Q: The target is KaiA, a circadian clock protein of cyanobacteria: MSQSEIMLVFEQMNPNQKKEMLQQVKSEYRQILIKYFTNDINLKEKIDKLIHAIFRANIPVPQIIEIHMELVDEFAKQLKIEGRSDYNSLLLDYRLTLIDMLAHLCEIYRRSGTSKG

The starting binder is an antibody Fv, numbered sequentially along each chain: VH: EVQLVESGGGLVQPGGSLRLSCAASGFIFKLIKMNWVRQAPGKGLEWVGEIDVKSITYTTHYAESVKGRFTISRDDSKNSLYLQMNSLKTEDTAVYYCARTDQFKSRAKSKNLESDPWGQGTTVTVSS VL: DIVMTQTPLSLSVTPGQPASISCKSSQSLVRKYGHTSLNWVLQKPGQSPQRLIYEASFRSSGVPDRFSGSGSGTDFTLKISRVEAEDVGVYYCMQSFNYWTFGQGTKLEIK

Structure prediction before any mutation:
């Protein structure tokens, strides 16, 4: 049996393992959101690494959307504390980052299915 | 309101060590990249280094003039930034400031941003 | 490393007259979506530095409209349309594209 090739995926994790995995994803995604519009030279690599980690762990897409919403809520609080009047337009633009992340995930799944078929 | 308060400066002999602190308030410190900047008497501003956030393993970068002698660290639970200065030289005599990196950008440029505050700084004098 | 070169290093200006400070970077400071990582910082005598201009041309809140920033790419200019006594101090351009680098500073004095 090729059980040595079966990696622990999100579905197989216990609740503590799931929590730790999601916190790591949230931390990485937070940095991507902050840097998305500044053309960080390492950002493409960070995006690719995070997308592949999500794919390899088979994390359900609803979990990624929930992480995004949690971060948007946190950023809204921070921007209001700082008195930023433009926080709505900033947070709306962060939806573009989510769309880009989801598009890359869809592409990885498309290529995986194409390879099999 | 965003506030940064530097402390820990003093008089020290060449070759000595000193640790500076920067207390932060009015923002979510753990999410923000931080910098140290210094100004020698009668001279211009000089960037000393930076420290990034936990999710990037607190990665640091330093100006060549201090590399190997200075260490930047942070304690997110205390909203504090630190500068450990070792093997001090007389040319390290300066006022030291902490400052944060402006991180919230979108497709549009934000108008009428407040100037991010610099504190009063803390004075380090290295004298034999 | 990005080198920032300011000219002149010293200005002596009659009150009410214009002043202009040039800053050149060793590489482009323009980022995605037209963000320009160039700031102008003023340090008045005995005070901490404060940001006047960000994104090459945007005034920080509370900065008088006699201050204007312009330029793109590698060449930047700070202009003061009518210098006042309170404008005395040292002006620095600062890049924040890759780490931070300051120009040498331009000392503005009143004649």

Where do the two meet?

A: Mostly on KaiA's helices and the loops beside them. In CDR-H3, heavy Phe104 lies against target Phe75, Gln78 and Leu79, while heavy Arg100 and Arg107 form salt bridges with target Glu82 and Asp93, respectively. CDR-H2 follows the target helix from Ser27 to Lys35, and CDR-L1 meets the target loop from Phe37 to Asn39. All structures and binding outcomes here are predicted, not measured. Each trial is compared with the template, meaning the best design so far.

Q: What does heavy K105L do?

A: Heavy Lys105, in CDR-H3, rests against target Thr38. The edit is predicted to weaken binding. The variant has no reliable pose, so it is only an inference that leucine suits this polar spot less well than lysine.

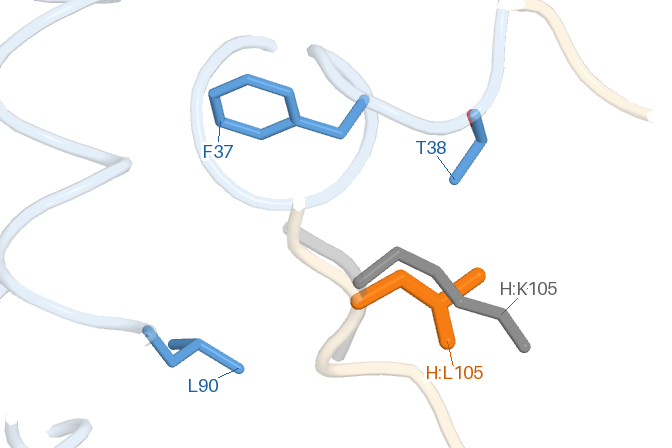
Heavy K105L with target Phe37, Thr38 and Leu90, showing the old side chain in gray, the new one in orange and target residues in blue. Dashes in these pictures mark polar contacts in a single prediction; the text follows the consensus of the predictions, so the two can differ.

Q: And heavy G26L?

A: Heavy Gly26, in CDR-H1, just grazes target Ile81 and Glu82. Predicted binding weakens with leucine there, and the complex cannot be placed with confidence. The loop may need glycine's small size or backbone freedom.

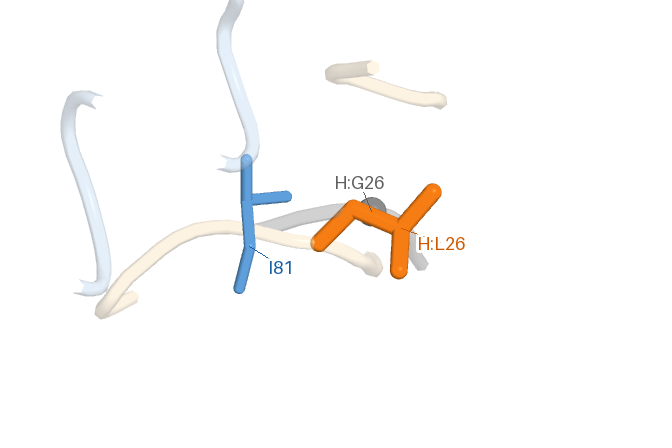
Heavy G26L with target Ile81.

Q: How does heavy G26A/L113V fare?

A: This changes the same glycine along with heavy Leu113, a CDR-H3 residue lying against target Arg84. The pair is predicted to weaken binding, again without a dependable pose. Both replacements of the glycine fit a preference for it, but the shorter valine could be responsible here.

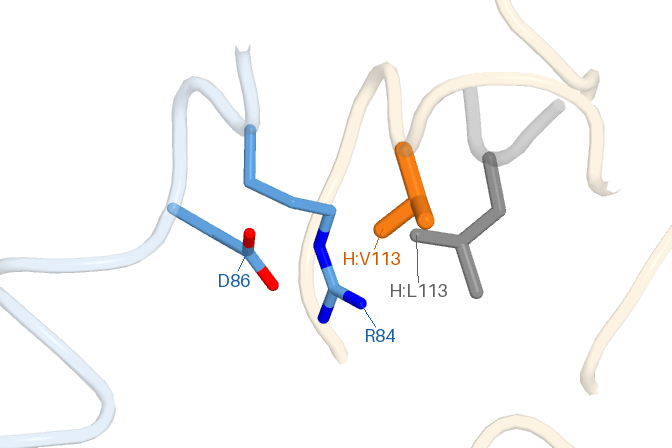
Heavy L113V with target Arg84 and Asp86.

Q: What about heavy S115F?

A: Heavy Ser115, in CDR-H3, makes no consistent contact with KaiA. Phenylalanine is predicted to weaken binding. The pose is uncertain and contacts offer no explanation, though a bulky ring might disturb the loop's shape.

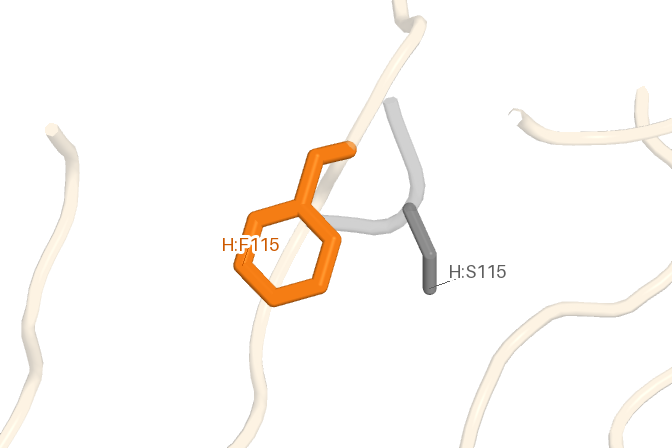
Heavy S115F laid onto the earlier design's pose, with no target residue near enough to draw.

Q: What happens with heavy I28N?

A: Heavy Ile28, in CDR-H1, leans on target Gln78 and hydrogen-bonds to it through the backbone. Binding is expected to weaken, so the starting design remains the template. No trustworthy pose emerges, but polar asparagine may be a poor substitute for isoleucine's nonpolar surface.

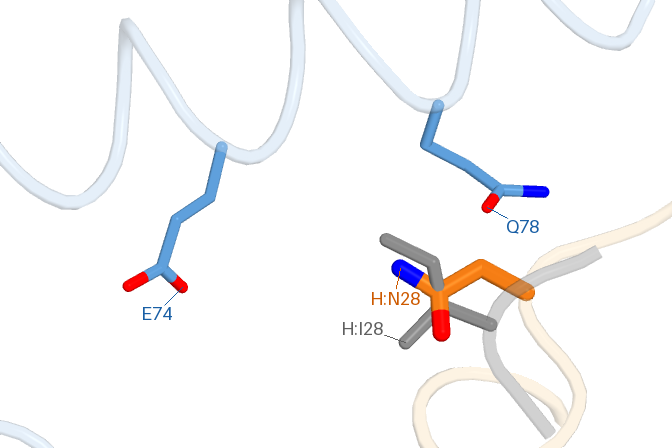
Heavy I28N laid onto the earlier design's pose, with target Glu74 and Gln78.

Q: What comes of light R31N/S37F?

A: Both sit in CDR-L1. Light Arg31 hydrogen-bonds to the backbone of target Thr38, while light Ser37 has no stable contact. Together the edits are predicted to strengthen binding greatly, and both enter the template.

Light Asn31 now hydrogen-bonds to the backbone of target Phe37 and Thr38, and light Phe37 covers target Thr38 and Asn39. Elsewhere, heavy Leu31 gains contacts with target Gln31 and Ile34, and heavy Lys33 forms a salt bridge with target Asp40. Heavy Ile28 loses its hydrogen bond, and light Lys32 leaves target Asn39. A short amide and a broad ring plausibly fit this target loop more closely, but neither edit can be credited alone.

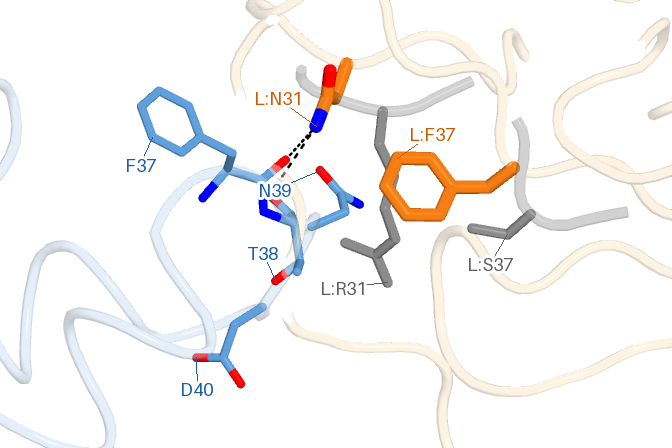
Light R31N/S37F with target Phe37, Thr38, Asn39 and Asp40.

Q: And heavy S106G?

A: Heavy Ser106, in CDR-H3, sits against target Leu90 and Asp93. Removing its side chain is predicted to strengthen binding, and the edit is carried forward. Glycine only brushes target Phe37, Leu90 and Asp93, and heavy Leu31 loses its contact with target Ile34. The contacts do not explain the gain; glycine may relieve crowding or let the loop turn more easily.

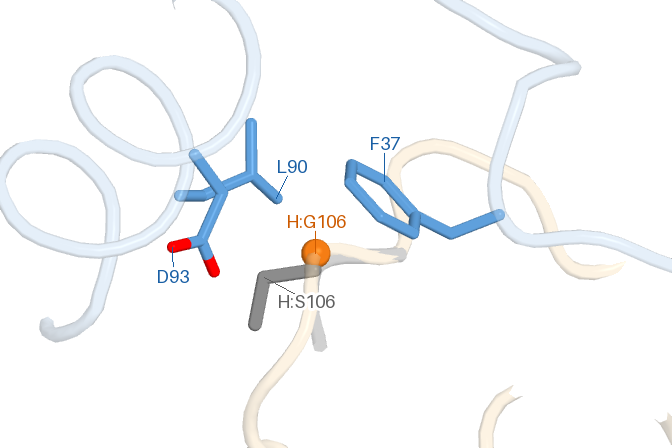
Heavy S106G with target Phe37, Leu90 and Asp93.

Q: What does heavy V53I do?

A: In the template, heavy Val53 of CDR-H2 rests on target Gln31. The extra carbon is predicted to weaken binding. Isoleucine gives up that contact and merely skims target Arg30 and Ile34. Heavy Leu31 also loses contacts with target Arg30 and Gln31, although heavy Ile28 gains some with target Lys77, Gln78 and Ile81. The larger side chain may ease the binder away from the helix bearing target Gln31.

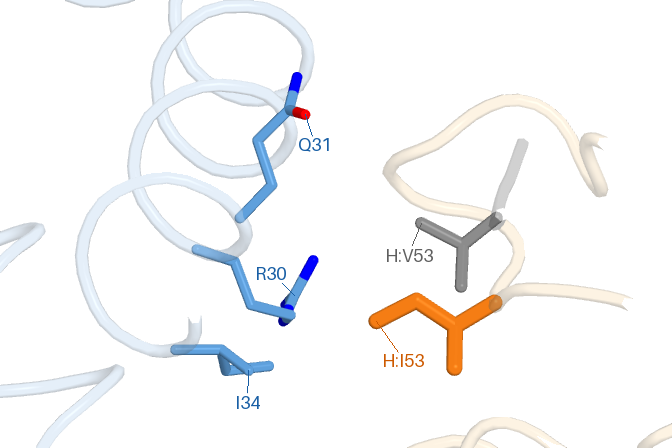
Heavy V53I with target Arg30, Gln31 and Ile34.

Q: How about heavy F104Y/G106I?

A: Heavy Phe104 now nestles against target Ile34, Phe75 and Leu79, and its backbone hydrogen-bonds to target Ile34 and Arg84. Heavy Gly106 lightly touches target Phe37, Leu90 and Asp93. The prediction is for much weaker binding, with no reliable pose. A hydroxyl in a hydrophobic patch could be costly, as could bulk in place of glycine, and this trial cannot separate them.

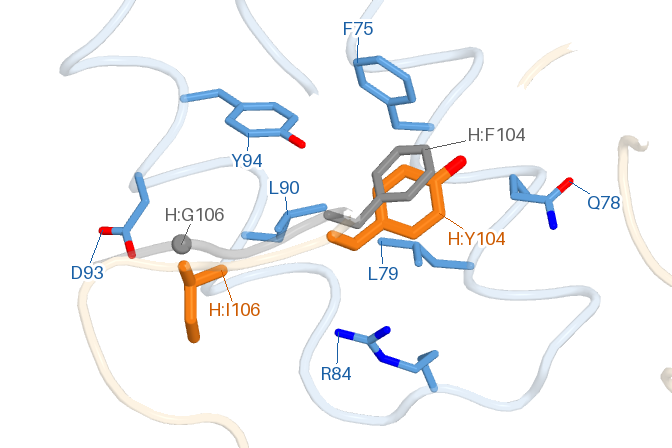
Heavy F104Y/G106I with target Phe75, Gln78, Leu79, Arg84, Leu90, Asp93 and Tyr94.

Q: And heavy F104L on its own?

A: This swaps the ring lying among target Ile34, Phe75 and Leu79 for a smaller hydrophobic group. It is predicted to weaken binding sharply. Leucine still reaches target Ile34 and Phe75 and keeps the hydrogen bond to Arg84, but loses Leu79 and the backbone bond to Ile34. New polar contacts elsewhere, including a salt bridge from heavy Arg107 to target Asp93, do not compensate. The patch seems to need the ring's size and shape as well as its hydrophobicity.

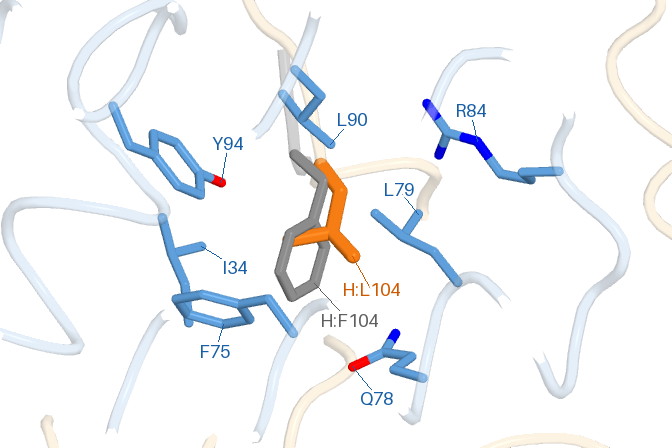
Heavy F104L with target Ile34, Phe75, Gln78, Leu79, Arg84, Leu90 and Tyr94.

Q: What happens with heavy I32F?

A: Heavy Ile32, in CDR-H1, has no regular target contact in this template. Predicted binding is about unchanged, and isoleucine stays. The ring just reaches target Gln78 and Glu82, while heavy Ile28 regains its hydrogen bond to target Gln78 and heavy Leu31 loses one to target Gln31. Such glancing contact probably buries too little surface to matter.

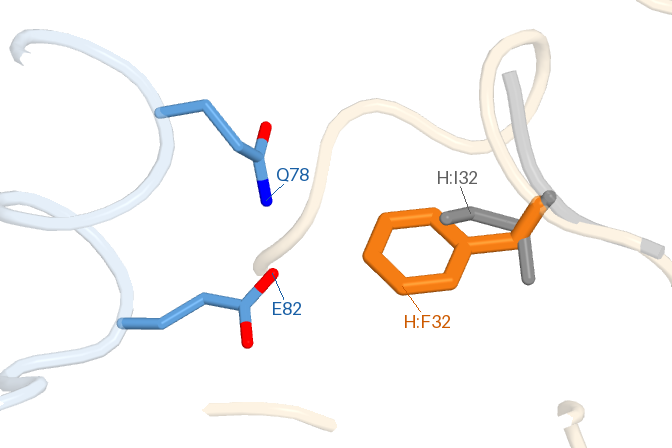
Heavy I32F with target Gln78 and Glu82.

Q: What about heavy F104E/light Y33R?

A: Heavy Phe104 occupies its hydrophobic patch, and light Tyr33, in CDR-L1, lies against target Tyr36 and Phe37. The combination is predicted to weaken binding greatly. The pose shifts, with heavy Glu104 leaving the patch for target Phe37. Light Arg33 keeps the tyrosine's partners and adds a hydrogen bond to the backbone of target Tyr36. The cost of burying a carboxylate is a plausible cause, though the light edit may contribute.

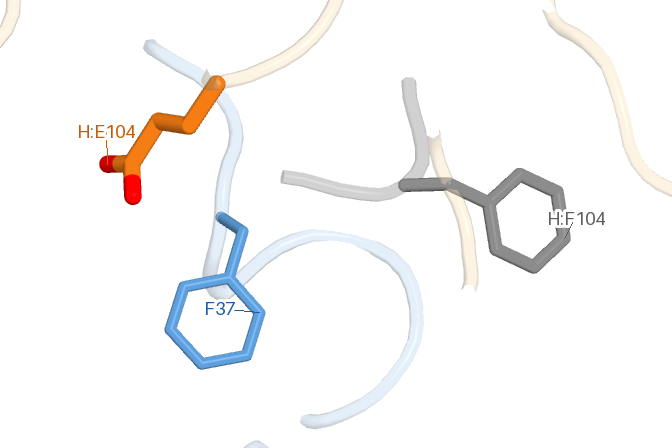
Heavy F104E with target Phe37, the old binder laid onto the new pose.

Q: How does heavy K33I fare?

A: Heavy Lys33, in CDR-H1, now makes only faint contact with target Lys35 and Asp40. Isoleucine is predicted to strengthen binding and joins the template. It grazes target Ile34 and Lys35, and heavy Ile28 gains contact with target Lys77 and a hydrogen bond to Gln78. Heavy Asp52 no longer sits close to the like-charged target Asp40, although heavy Lys30 approaches target Arg30, and contacts with target Ser27 and Gln31 are lost. Removing a positive charge near target Lys35 may help, as may offering a nonpolar neighbor to Ile34.

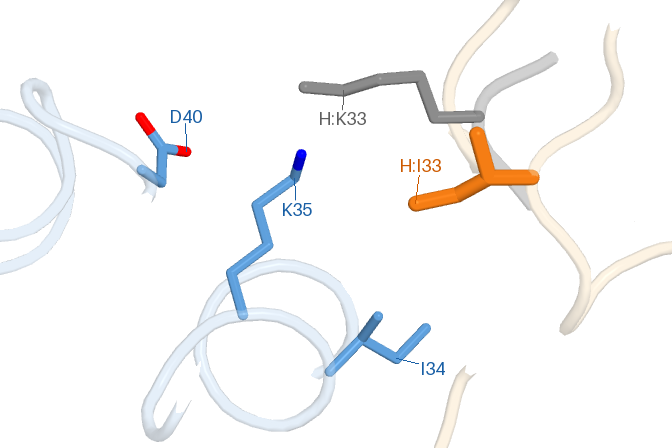
Heavy K33I with target Ile34, Lys35 and Asp40.

Q: What does light F97T do?

A: Light Phe97, in CDR-L3, touches target Asn39 and hydrogen-bonds to it through the backbone. The edit is predicted to leave binding much as it is, and is not kept. Threonine holds the contact without the hydrogen bond, while heavy Gln103 settles against target Ile34. The ring appears dispensable here.

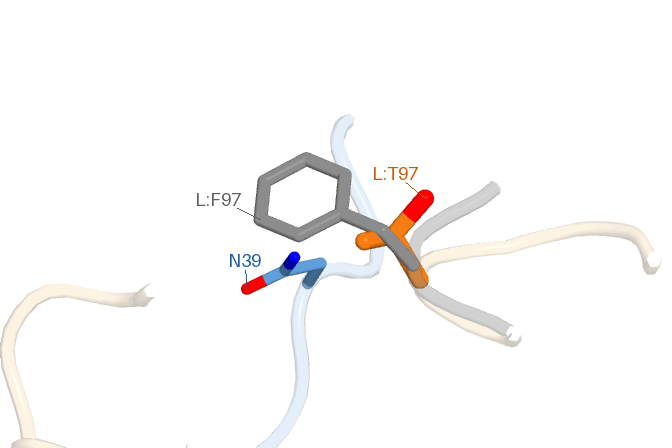
Light F97T with target Asn39.

Q: And heavy I56L?

A: Heavy Ile56, in CDR-H2, lies along target Gln24 and Glu28. Binding is expected to stay about the same, so the template stands. Leucine retains only target Gln24, and heavy Gln103 again picks up target Ile34. This polar stretch of helix probably accepts either branching pattern.

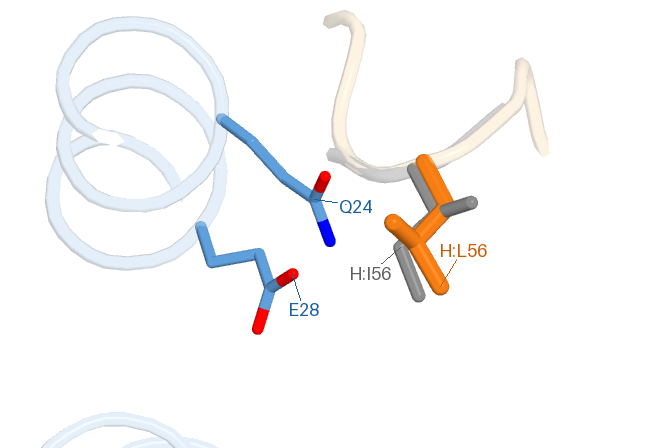
Heavy I56L with target Gln24 and Glu28.

Q: Which design is best overall?

A: The one carrying heavy K33I/S106G and light R31N/S37F. It is predicted to bind far more strongly than the start, with a confidently modelled interface. Its sequence is: VH: EVQLVESGGGLVQPGGSLRLSCAASGFIFKLIIMNWVRQAPGKGLEWVGEIDVKSITYTTHYAESVKGRFTISRDDSKNSLYLQMNSLKTEDTAVYYCARTDQFKGRAKSKNLESDPWGQGTTVTVSS VL: DIVMTQTPLSLSVTPGQPASISCKSSQSLVNKYGHTFLNWVLQKPGQSPQRLIYEASFRSSGVPDRFSGSGSGTDFTLKISRVEAEDVGVYYCMQSFNYWTFGQGTKLEIK

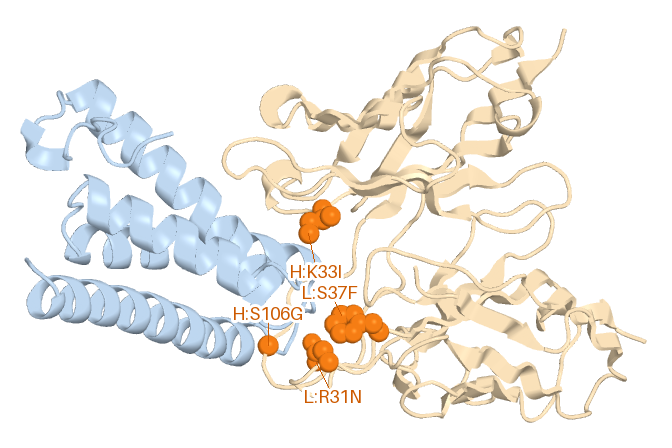
The whole final complex, with the target pale blue, the binder pale orange and side chains that differ from the start as orange spheres.

Q: So what does KaiA want from a binder?

A: The predictions favor phenylalanine at heavy 104, against target Phe75 and Leu79, with glycine at heavy 106 and isoleucine rather than lysine at heavy 33. At the target loop from Phe37 to Asn39, they favor light Asn31 and Phe37 as a pair, supplying hydrogen bonds and a broad packing surface. They also favor keeping heavy Gly26, the nonpolar heavy Ile28 and the compact heavy Val53.

The modelled interface includes salt bridges from heavy Asp52, Arg100 and Arg107 to target Lys35, Glu82 and Asp93, respectively, though no trial edits those residues. Heavy 32, heavy 56 and light 97 each tolerate the one alternative tried.

Above all, the predictions argue against replacing heavy Phe104, even with leucine. They also disfavor added bulk at heavy 26, 53 or 115, asparagine at heavy 28, and leucine in place of heavy Lys105.